# Sequence edits to a helical minibinder against a bacterial DUF59 domain-containing protein

Target, a DUF59 domain-containing protein from Bacteria (possibly one domain of it): MDASREESPSPPPPDSALAAAPNPGAAPAPAGGPTAPTEQQVWEVLRTCYDPEIPVNIVDLGLVYDIDLRGSTVNLKMTLTAPGCHLGGQIAGDVQTKILSLDGIEEANVELVWDPPWHPSMISAAGKKILGLE

Starting design, a 66-residue minibinder: DEEEIYKLAYEILKKLSERYPGGSKRMESLADFFLQIFEEQREKGKSREEIIEKLEKLAEKFFKRQ

In silico complex, binder last:
Amino acid sequence: MDASREESPSPPPPDSALAAAPNPGAAPAPAGGPTAPTEQQVWEVLRTCYDPEIPVNIVDLGLVYDIDLRGSTVNLKMTLTAPGCHLGGQIAGDVQTKILSLDGIEEANVELVWDPPWHPSMISAAGKKILGLE
Amino acid sequence: DEEEIYKLAYEILKKLSERYPGGSKRMESLADFFLQIFEEQREKGKSREEIIEKLEKLAEKFFKRQ
Repeated sequence: MDASREESPSPPPPDSALAAAPNPGAAPAPAGGPTAPTEQQVWEVLRTCYDPEIPVNIVDLGLVYDIDLRGSTVNLKMTLTAPGCHLGGQIAGDVQTKILSLDGIEEANVELVWDPPWHPSMISAAGKKILGLE
Repeated sequence: DEEEIYKLAYEILKKLSERYPGGSKRMESLADFFLQIFEEQREKGKSREEIIEKLEKLAEKFFKRQ
């Protein structure tokens, strides 16, 4: 009987970058395929995505609500600063394209969500500095 | 009273957007963002004068770069 089932972490618990602590018994999953993507790489790519009207990346604007990386698939929940913004589909498409540029990502699903509604308090300290709001 | 503050903020932003080329079109797409900033600053207890100054500086950053 193969013991590999016992070593696989359960899918629901955060077993990746959320805990931040490296697992000393786990090989760093450096190459599950040609290059295994990491959640950190997804965050880094998202920091290169900008709102076309607001000169701050979407991470520092507080628009990214959830990242779920499963193998070669990224499921992203994000919002916009205003519901019904006519640029929402464009922003989501640009984000999807950038995530798909990562080695090892075969599918990227970007879902626009409206709950909770975005609020300026979600802007990071770095975002507020860029906007001059400190 | 909240509606009156929103109307004031909107009029200020509209006047500022008119100072810069293309600013009026961008104002329409950014109005909700700017008004939410105004309301957050008001909830933090900033005076009207402080909020107007911040909004003017923010609008300059958004519109001058066009």

The site on the target combined several loops with helical segments. Its loop residues were E53, I54, P55, T81, A82, W118, H119, G132, L133 and E134; its helical residues were P120, S121, K128, I130 and L131. It was therefore a mixed surface, greasy around I54, P55, W118 and L131, with an acidic spot at E53 and a basic one at K128.

The binder met this surface with its second and third helices. On helix 2, R26 formed a salt bridge with target E53, L30 and F33 lay over the loop residues, Q36 and I37 reached W118, P120 and L133, and E40 paired with K128. On helix 3, L58, K61 and F62 covered L131 and its neighbors.

Nothing described here was made or tested in a laboratory: structures and binding effects alike are computed predictions. Each design below carried one or two edits to the parent, meaning the best design up to that point.

## 1. E2→R

This design replaced an acidic residue on helix 1 with a basic one. No real change in affinity was predicted, and the starting design remained the parent. E2 had no lasting contact with the target, and neither did R2. The likely reason for the flat result is simply that the position lies away from the interface.

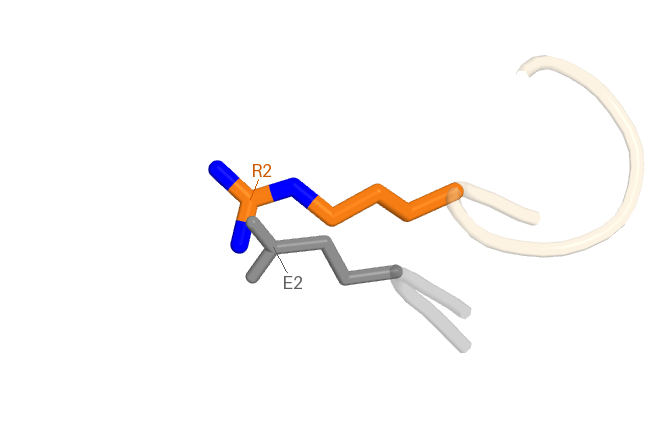
Close-up of E2→R, with the old side chain in gray and the new one in orange; no target residue (blue) is near enough to be drawn. Each close-up shows one of several predicted models, with close polar atoms joined by dashes; some don't hold up in repeat predictions, and the text doesn't count them.

## 2. E40→V and L58→I

One edit fell on helix 2 and the other on helix 3. Together they were expected to reduce affinity, so the parent was kept. E40 had touched H119 and P120, hydrogen-bonded to the backbone of S121 and formed a salt bridge with K128; L58 had rested on L131. The model did not place either new side chain reliably. Valine cannot replace the charge of E40, which may account for part of the loss, but the two edits were not separated.

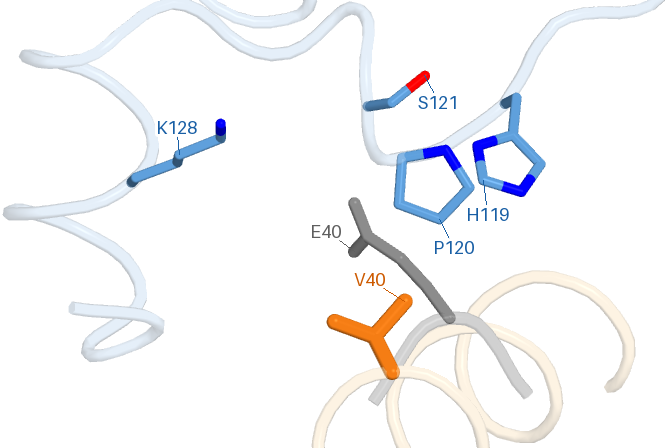
Close-up of E40→V beside target residues H119, P120, S121 and K128.

## 3. L30→H and Q41→F

Both edits were on helix 2. The outcome was a predicted loss, and the parent stood. L30 had packed against target E53, while Q41 had made only marginal contact with L133. Neither replacement was positioned with confidence, so no new contacts can be read. Exchanging a greasy leucine for the more polar histidine may have hurt, though F41 could equally have contributed.

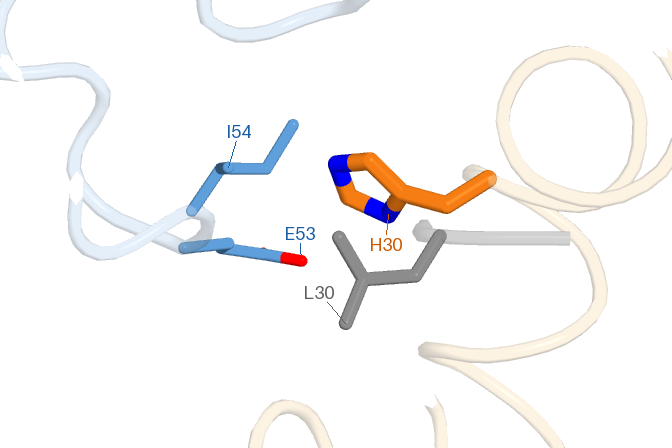
Close-up of L30→H beside target residues E53 and I54.

## 4. L30→F and F33→S

Here one helix 2 position gained an aromatic ring and another lost one. Affinity was expected to fall, and the design was not carried forward. In the parent, F33 covered I54, T81 and W118, and L30 lay against E53. The contacts of the new pair could not be modelled with confidence. Serine is too small and polar to fill the space of a phenylalanine, a plausible cause, but the share due to F30 is unknown.

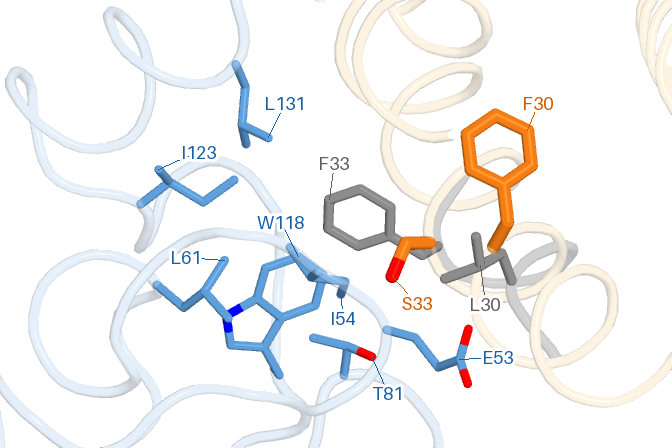
Close-up of L30→F and F33→S, laid onto the earlier design's pose, with target residues including E53, I54, T81, W118 and L131.

## 5. D32→E and E40→I

The first edit lengthened an acidic side chain; the second turned an acidic one greasy. The pair brought a predicted loss, leaving the parent in place. D32 had sat against A82, and E40 had held its salt bridge with K128 along with its contacts to H119, P120 and S121. Neither new residue had a dependable position. Isoleucine, like valine, offers K128 no opposite charge, which may be why affinity dropped, although D32→E cannot be ruled out.

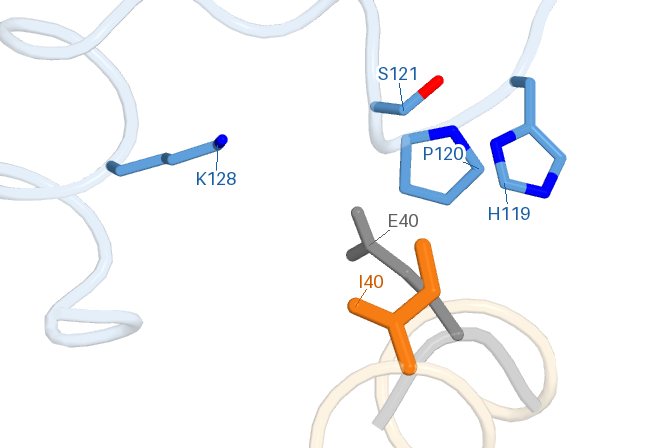
Close-up of E40→I beside target residues H119, P120, S121 and K128.

## 6. E40→Y and K61→I

A tyrosine entered helix 2 and an isoleucine entered helix 3. The prediction was roughly level with the parent, which was retained. Y40 lay across H119, P120, S121 and K128, giving up the salt bridge but covering the same residues. I61 gave up the hydrogen bond of K61 to the backbone of I130, kept its contact with L131 and touched P55. Elsewhere, R26 lost its salt bridge and hydrogen bond to E53. Gains and losses may have cancelled out.

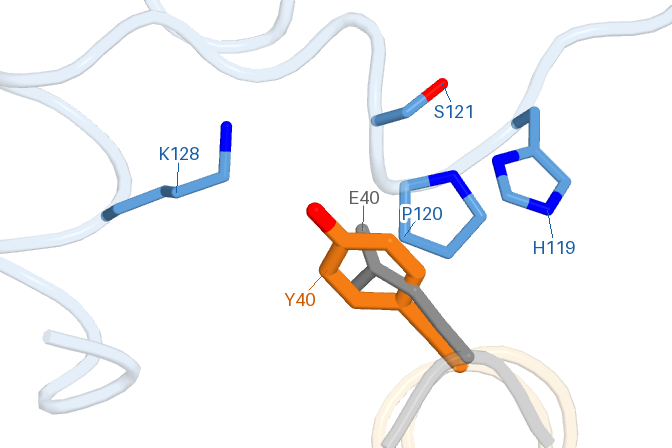
Close-up of E40→Y beside target residues H119, P120, S121 and K128.

## 7. S29→D and E40→K

This design put an acid at position 29 and reversed the charge at position 40, both on helix 2. It was expected to reduce affinity, and the parent held. S29 had only grazed target E53, whereas E40 had paired with K128. The model was unsure of both new side chains. Each edit brought like charges together, D29 near E53 and K40 near K128, so repulsion is a reasonable explanation, without showing which mattered more.

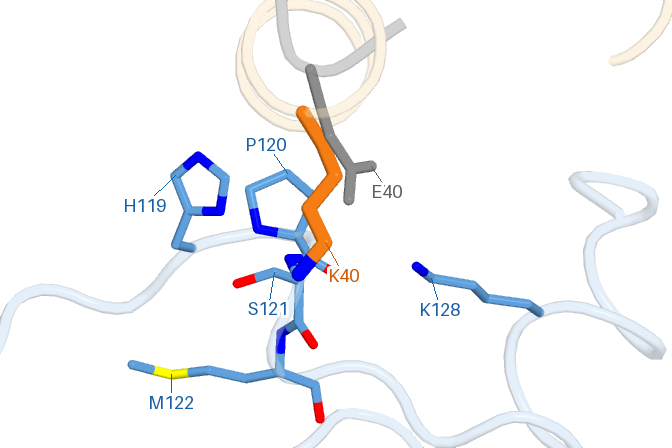
Close-up of E40→K, laid onto the earlier design's pose, beside target residues H119, P120, S121, M122 and K128.

## 8. L30→S and I37→Y

Two greasy helix 2 residues were exchanged, one for a small polar side chain and one for a large aromatic one. A loss was predicted, and the parent was unchanged. L30 had packed on E53 and I37 on P120 and L133; the replacements had no trustworthy placement. Serine probably gave up greasy surface, and tyrosine may have been too large for the space isoleucine occupied. The design does not tell these possibilities apart.

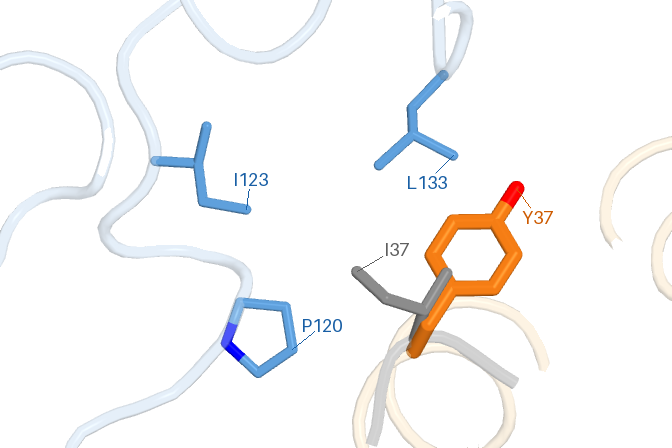
Close-up of I37→Y, laid onto the earlier design's pose, beside target residues P120, I123 and L133.

## 9. R26→E and K61→L

The charge at position 26 on helix 2 was reversed, and a lysine on helix 3 became leucine. Weaker binding was predicted, and the parent stayed. R26 had formed a salt bridge with E53 and a hydrogen bond to its backbone; K61 had bonded to the backbone of I130 and rested on L131. No confident contacts replaced them. Glutamate facing target E53 would bring two negative charges together, a likely contributor, though K61→L changed at the same time.

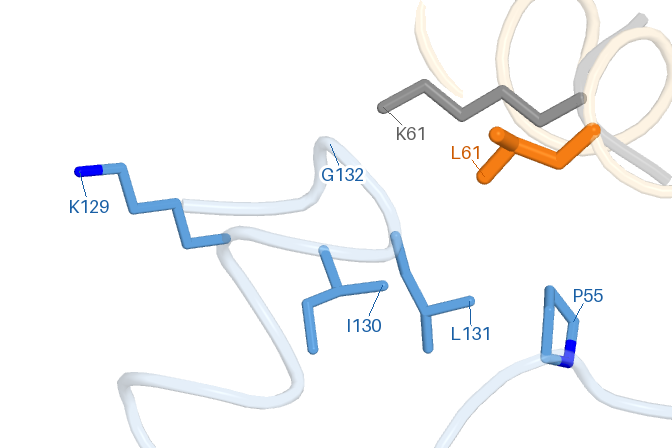
Close-up of K61→L beside target residues P55, K129, I130, L131 and G132.

## 10. E40→Y and R48→Y

Tyrosine was introduced on helix 2 and again at the start of helix 3. The design was expected to enhance affinity and became the new parent. Y40 again spread over H119, P120, S121 and K128 in place of the salt bridge made by E40. Position 48 had no lasting target contact before or after the edit. The broad aromatic surface of Y40 is the more visible candidate for the gain, but Y48 was not tested alone and may have contributed indirectly.

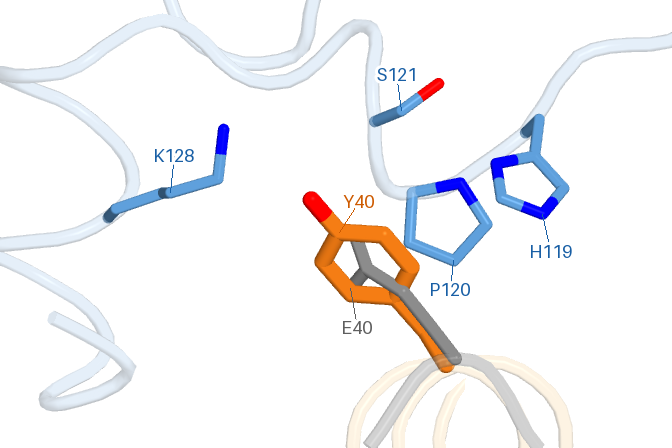
Close-up of E40→Y beside target residues H119, P120, S121 and K128.

## 11. F62→I

This single edit on helix 3 exchanged an aromatic side chain for a smaller, branched one. A large gain in affinity was predicted, and the design became the parent. Because nothing else changed, the effect belongs to this edit. The contacts do not explain it: F62 had packed on I54, P55 and L131, while I62 only grazed E53, I54 and P55. Perhaps the smaller residue let the surrounding interface settle better, but that remains a guess.

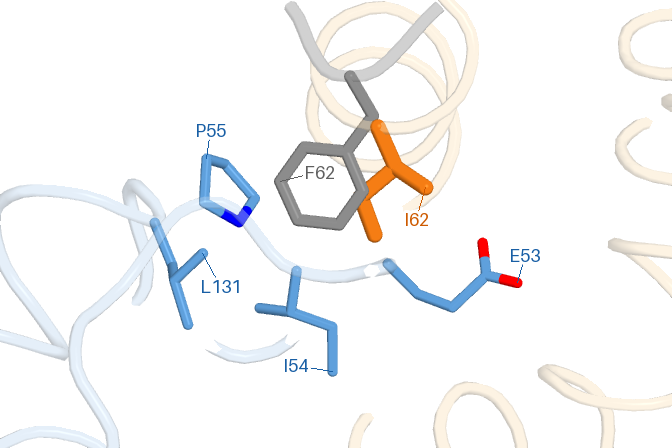
Close-up of F62→I beside target residues E53, I54, P55 and L131.

## 12. R19→K and K61→I

One basic residue was exchanged for another on helix 1, and a lysine on helix 3 became isoleucine. The result was a predicted gain, and this design was carried forward. Position 19 had no lasting target contact in either version. At position 61, the hydrogen bond to the backbone of I130 gave way to packing on L131, while R26 regained a hydrogen bond to the backbone of E53. A greasy side chain suits L131, which may have helped, but the edits were not separated.

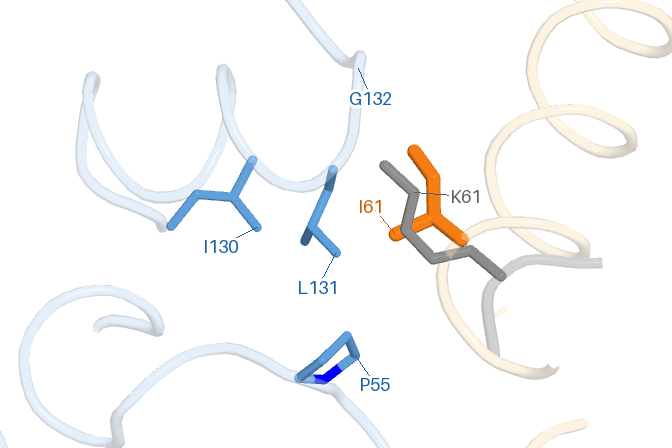
Close-up of K61→I beside target residues P55, I130, L131 and G132.

## 13. I37→L and Y40→R

Both edits were on helix 2, one subtle and one replacing an aromatic residue with a positive charge. A large loss was predicted, so the parent was kept. I37 had packed on P120 and L133, and Y40 had covered H119, P120, S121 and K128. The model could not settle either replacement. Arginine would bring a like charge towards K128, a probable part of the problem, though I37→L may also have cost something.

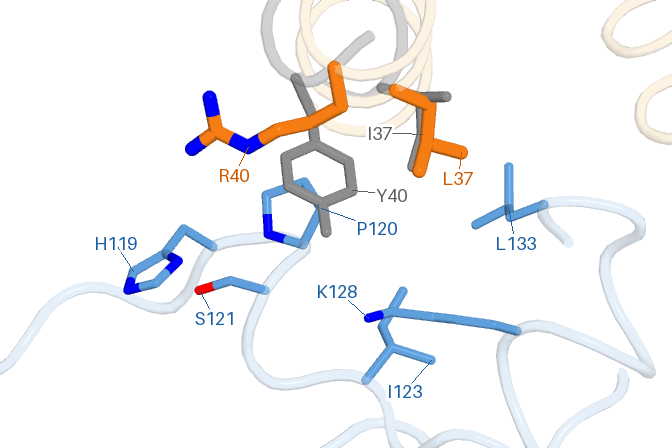
Close-up of I37→L and Y40→R beside target residues H119, P120, S121, I123, K128 and L133.

## 14. Q36→L

Here a polar residue in the middle of the helix 2 contact surface became greasy. Predicted affinity hardly moved, and the parent was retained. Q36 had hydrogen-bonded to the backbone of W118 while packing on W118 and P120; L36 kept the packing and lost the bond. Elsewhere, K54 gained a hydrogen bond to the backbone of G132, and R26 lost its packing on E53. The retained packing may have made up for the missing bond.

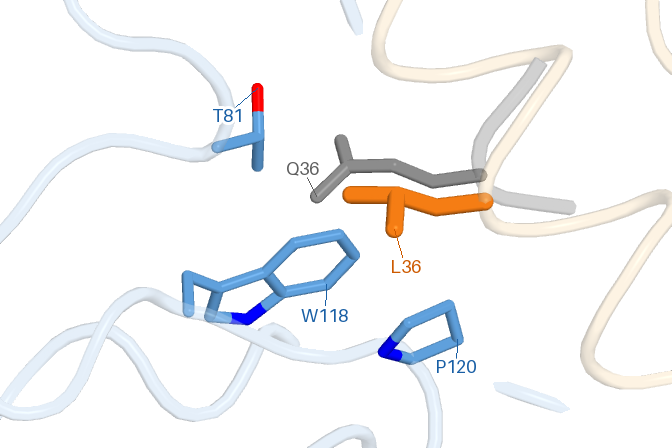
Close-up of Q36→L beside target residues T81, W118 and P120.

## 15. E56→V

This edit removed a negative charge from helix 3. It was predicted to leave affinity about where it was, and the parent did not change. Neither E56 nor V56 made lasting contact with the target, which probably explains the small effect.

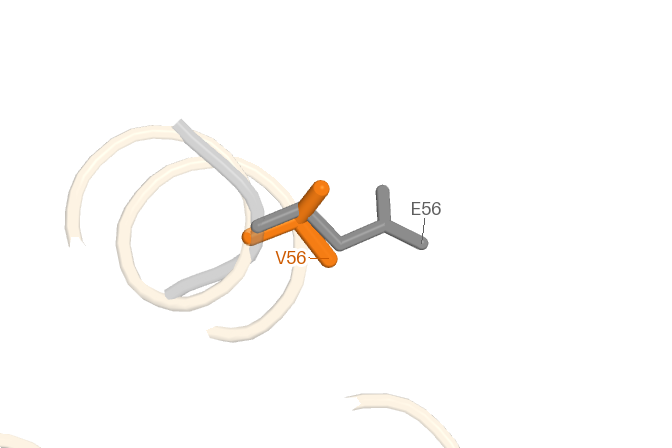
Close-up of E56→V, where no target residue is near enough to be drawn.

## 16. S29→R and I62→W

A positive charge was added on helix 2, and a large aromatic side chain was placed at position 62 on helix 3. Affinity was expected to drop sharply, and the parent stayed. Taken singly, the new contacts looked favorable: R29 formed a salt bridge with E53, and W62 packed on I54, P55 and L131. However, R26 lost its own salt bridge and hydrogen bond to E53, and L30 lost its contact with I54. R29 may have displaced R26, while the bulk of W62 may have disturbed the fit.

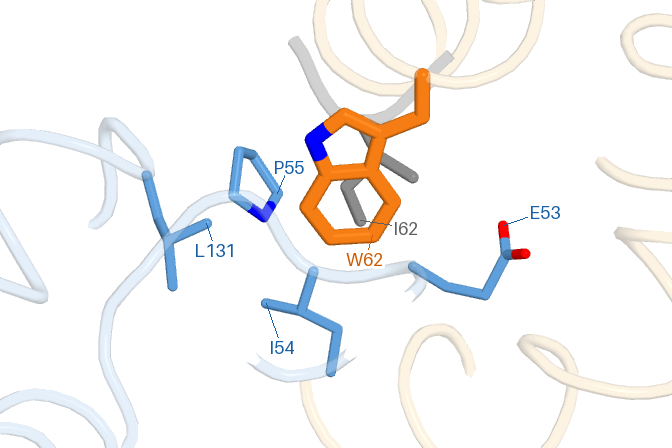
Close-up of I62→W beside target residues E53, I54, P55 and L131.

## 17. K54→Y and R65→I

Two basic residues on helix 3 were replaced, one by an aromatic and one by an aliphatic side chain. A large predicted loss followed, and the design was set aside. K54 had lightly touched G132 and E134, and R65 had packed on P55; the new residues lacked a reliable position. Losing the positive charge near E134 may have mattered, but such modest contacts do not readily explain so large a drop, and the edits were not separated.

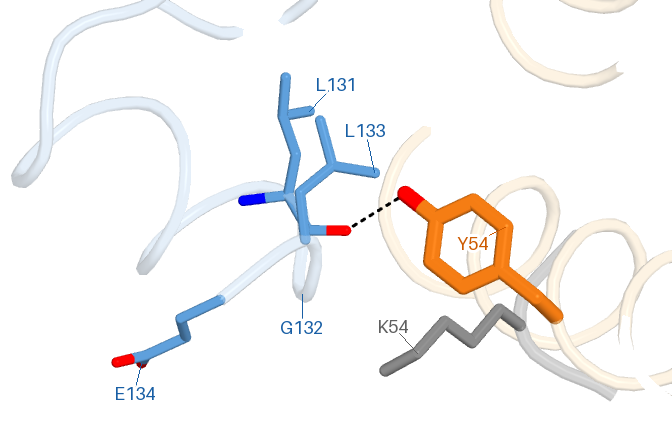
Close-up of K54→Y beside target residues L131, G132, L133 and E134.

## 18. Y20→F and Q36→L

The first edit removed a hydroxyl group from a loop residue; the second repeated the leucine at position 36. The outcome was again on a par with the parent, which was kept. Position 20 made no lasting target contact in either form. L36 still packed on W118 and P120 without the hydrogen bond to the W118 backbone, consistent with packing being the more important part of this contact.

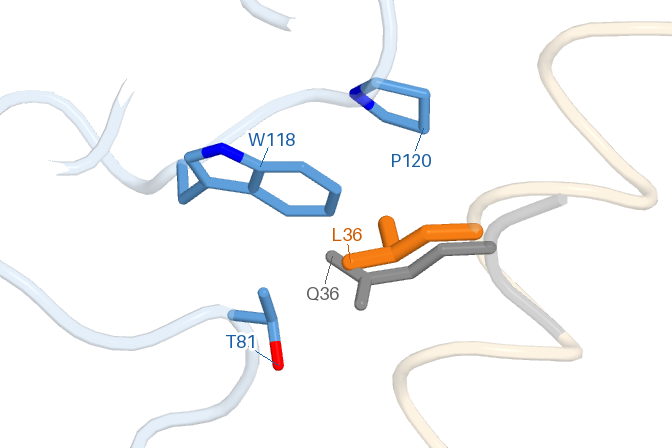
Close-up of Q36→L beside target residues T81, W118 and P120.

## The best design

The best design overall was the one from section 12, which carried R19→K, E40→Y, R48→Y, K61→I and F62→I. It was expected to bind far more strongly than the starting design, through an interface modelled with confidence.

Final design: DEEEIYKLAYEILKKLSEKYPGGSKRMESLADFFLQIFEYQREKGKSYEEIIEKLEKLAEIIFKRQ

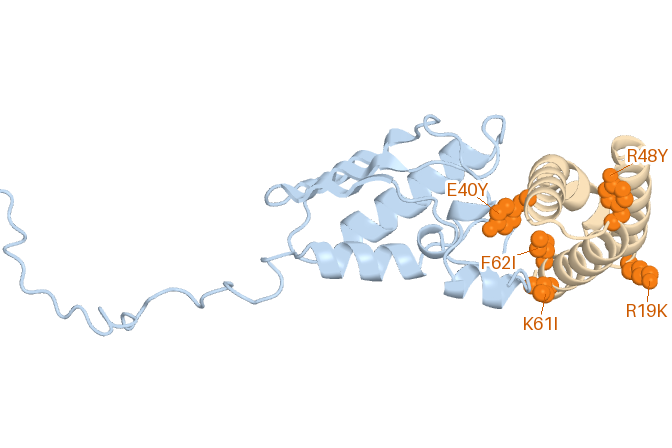
The whole final complex, with the target in pale blue, the binder in pale orange, and the side chains that differ from the start shown as orange spheres.

## What this target wants from a binder

The predictions favor a helix 2 that is greasy in the middle and matched to the target's charges at its ends. R26 suits acidic E53; reversing its charge, alongside another edit, was unfavorable. L30, F33 and I37 supply greasy contacts to E53 and I54, to I54, T81 and W118, and to P120 and L133 respectively. Every replacement tried at these three positions accompanied a predicted loss, though always with a second edit. Position 36 is more tolerant: glutamine and leucine scored alike, so packing on W118 and P120 seems to matter more than the hydrogen bond.

Position 40 faces H119, P120, S121 and K128. Tyrosine is the favored choice, although its gain arrived together with R48→Y. Lysine and arginine are best avoided near K128, and valine and isoleucine also fared poorly, all in paired designs.

On helix 3, the clearest lesson is at position 62, where isoleucine alone greatly improved on phenylalanine. Tryptophan there coincided with a large loss, so bulk looks risky. Isoleucine at 61 suits L131 and L58 packs on the same residue, while K54 and R65 are best left alone until tested separately.

Two broader cautions follow. More contact did not always mean better predicted affinity, and a new salt bridge to E53 was no help when R26 lost its own. Edits away from the interface, such as E2→R and E56→V, changed little.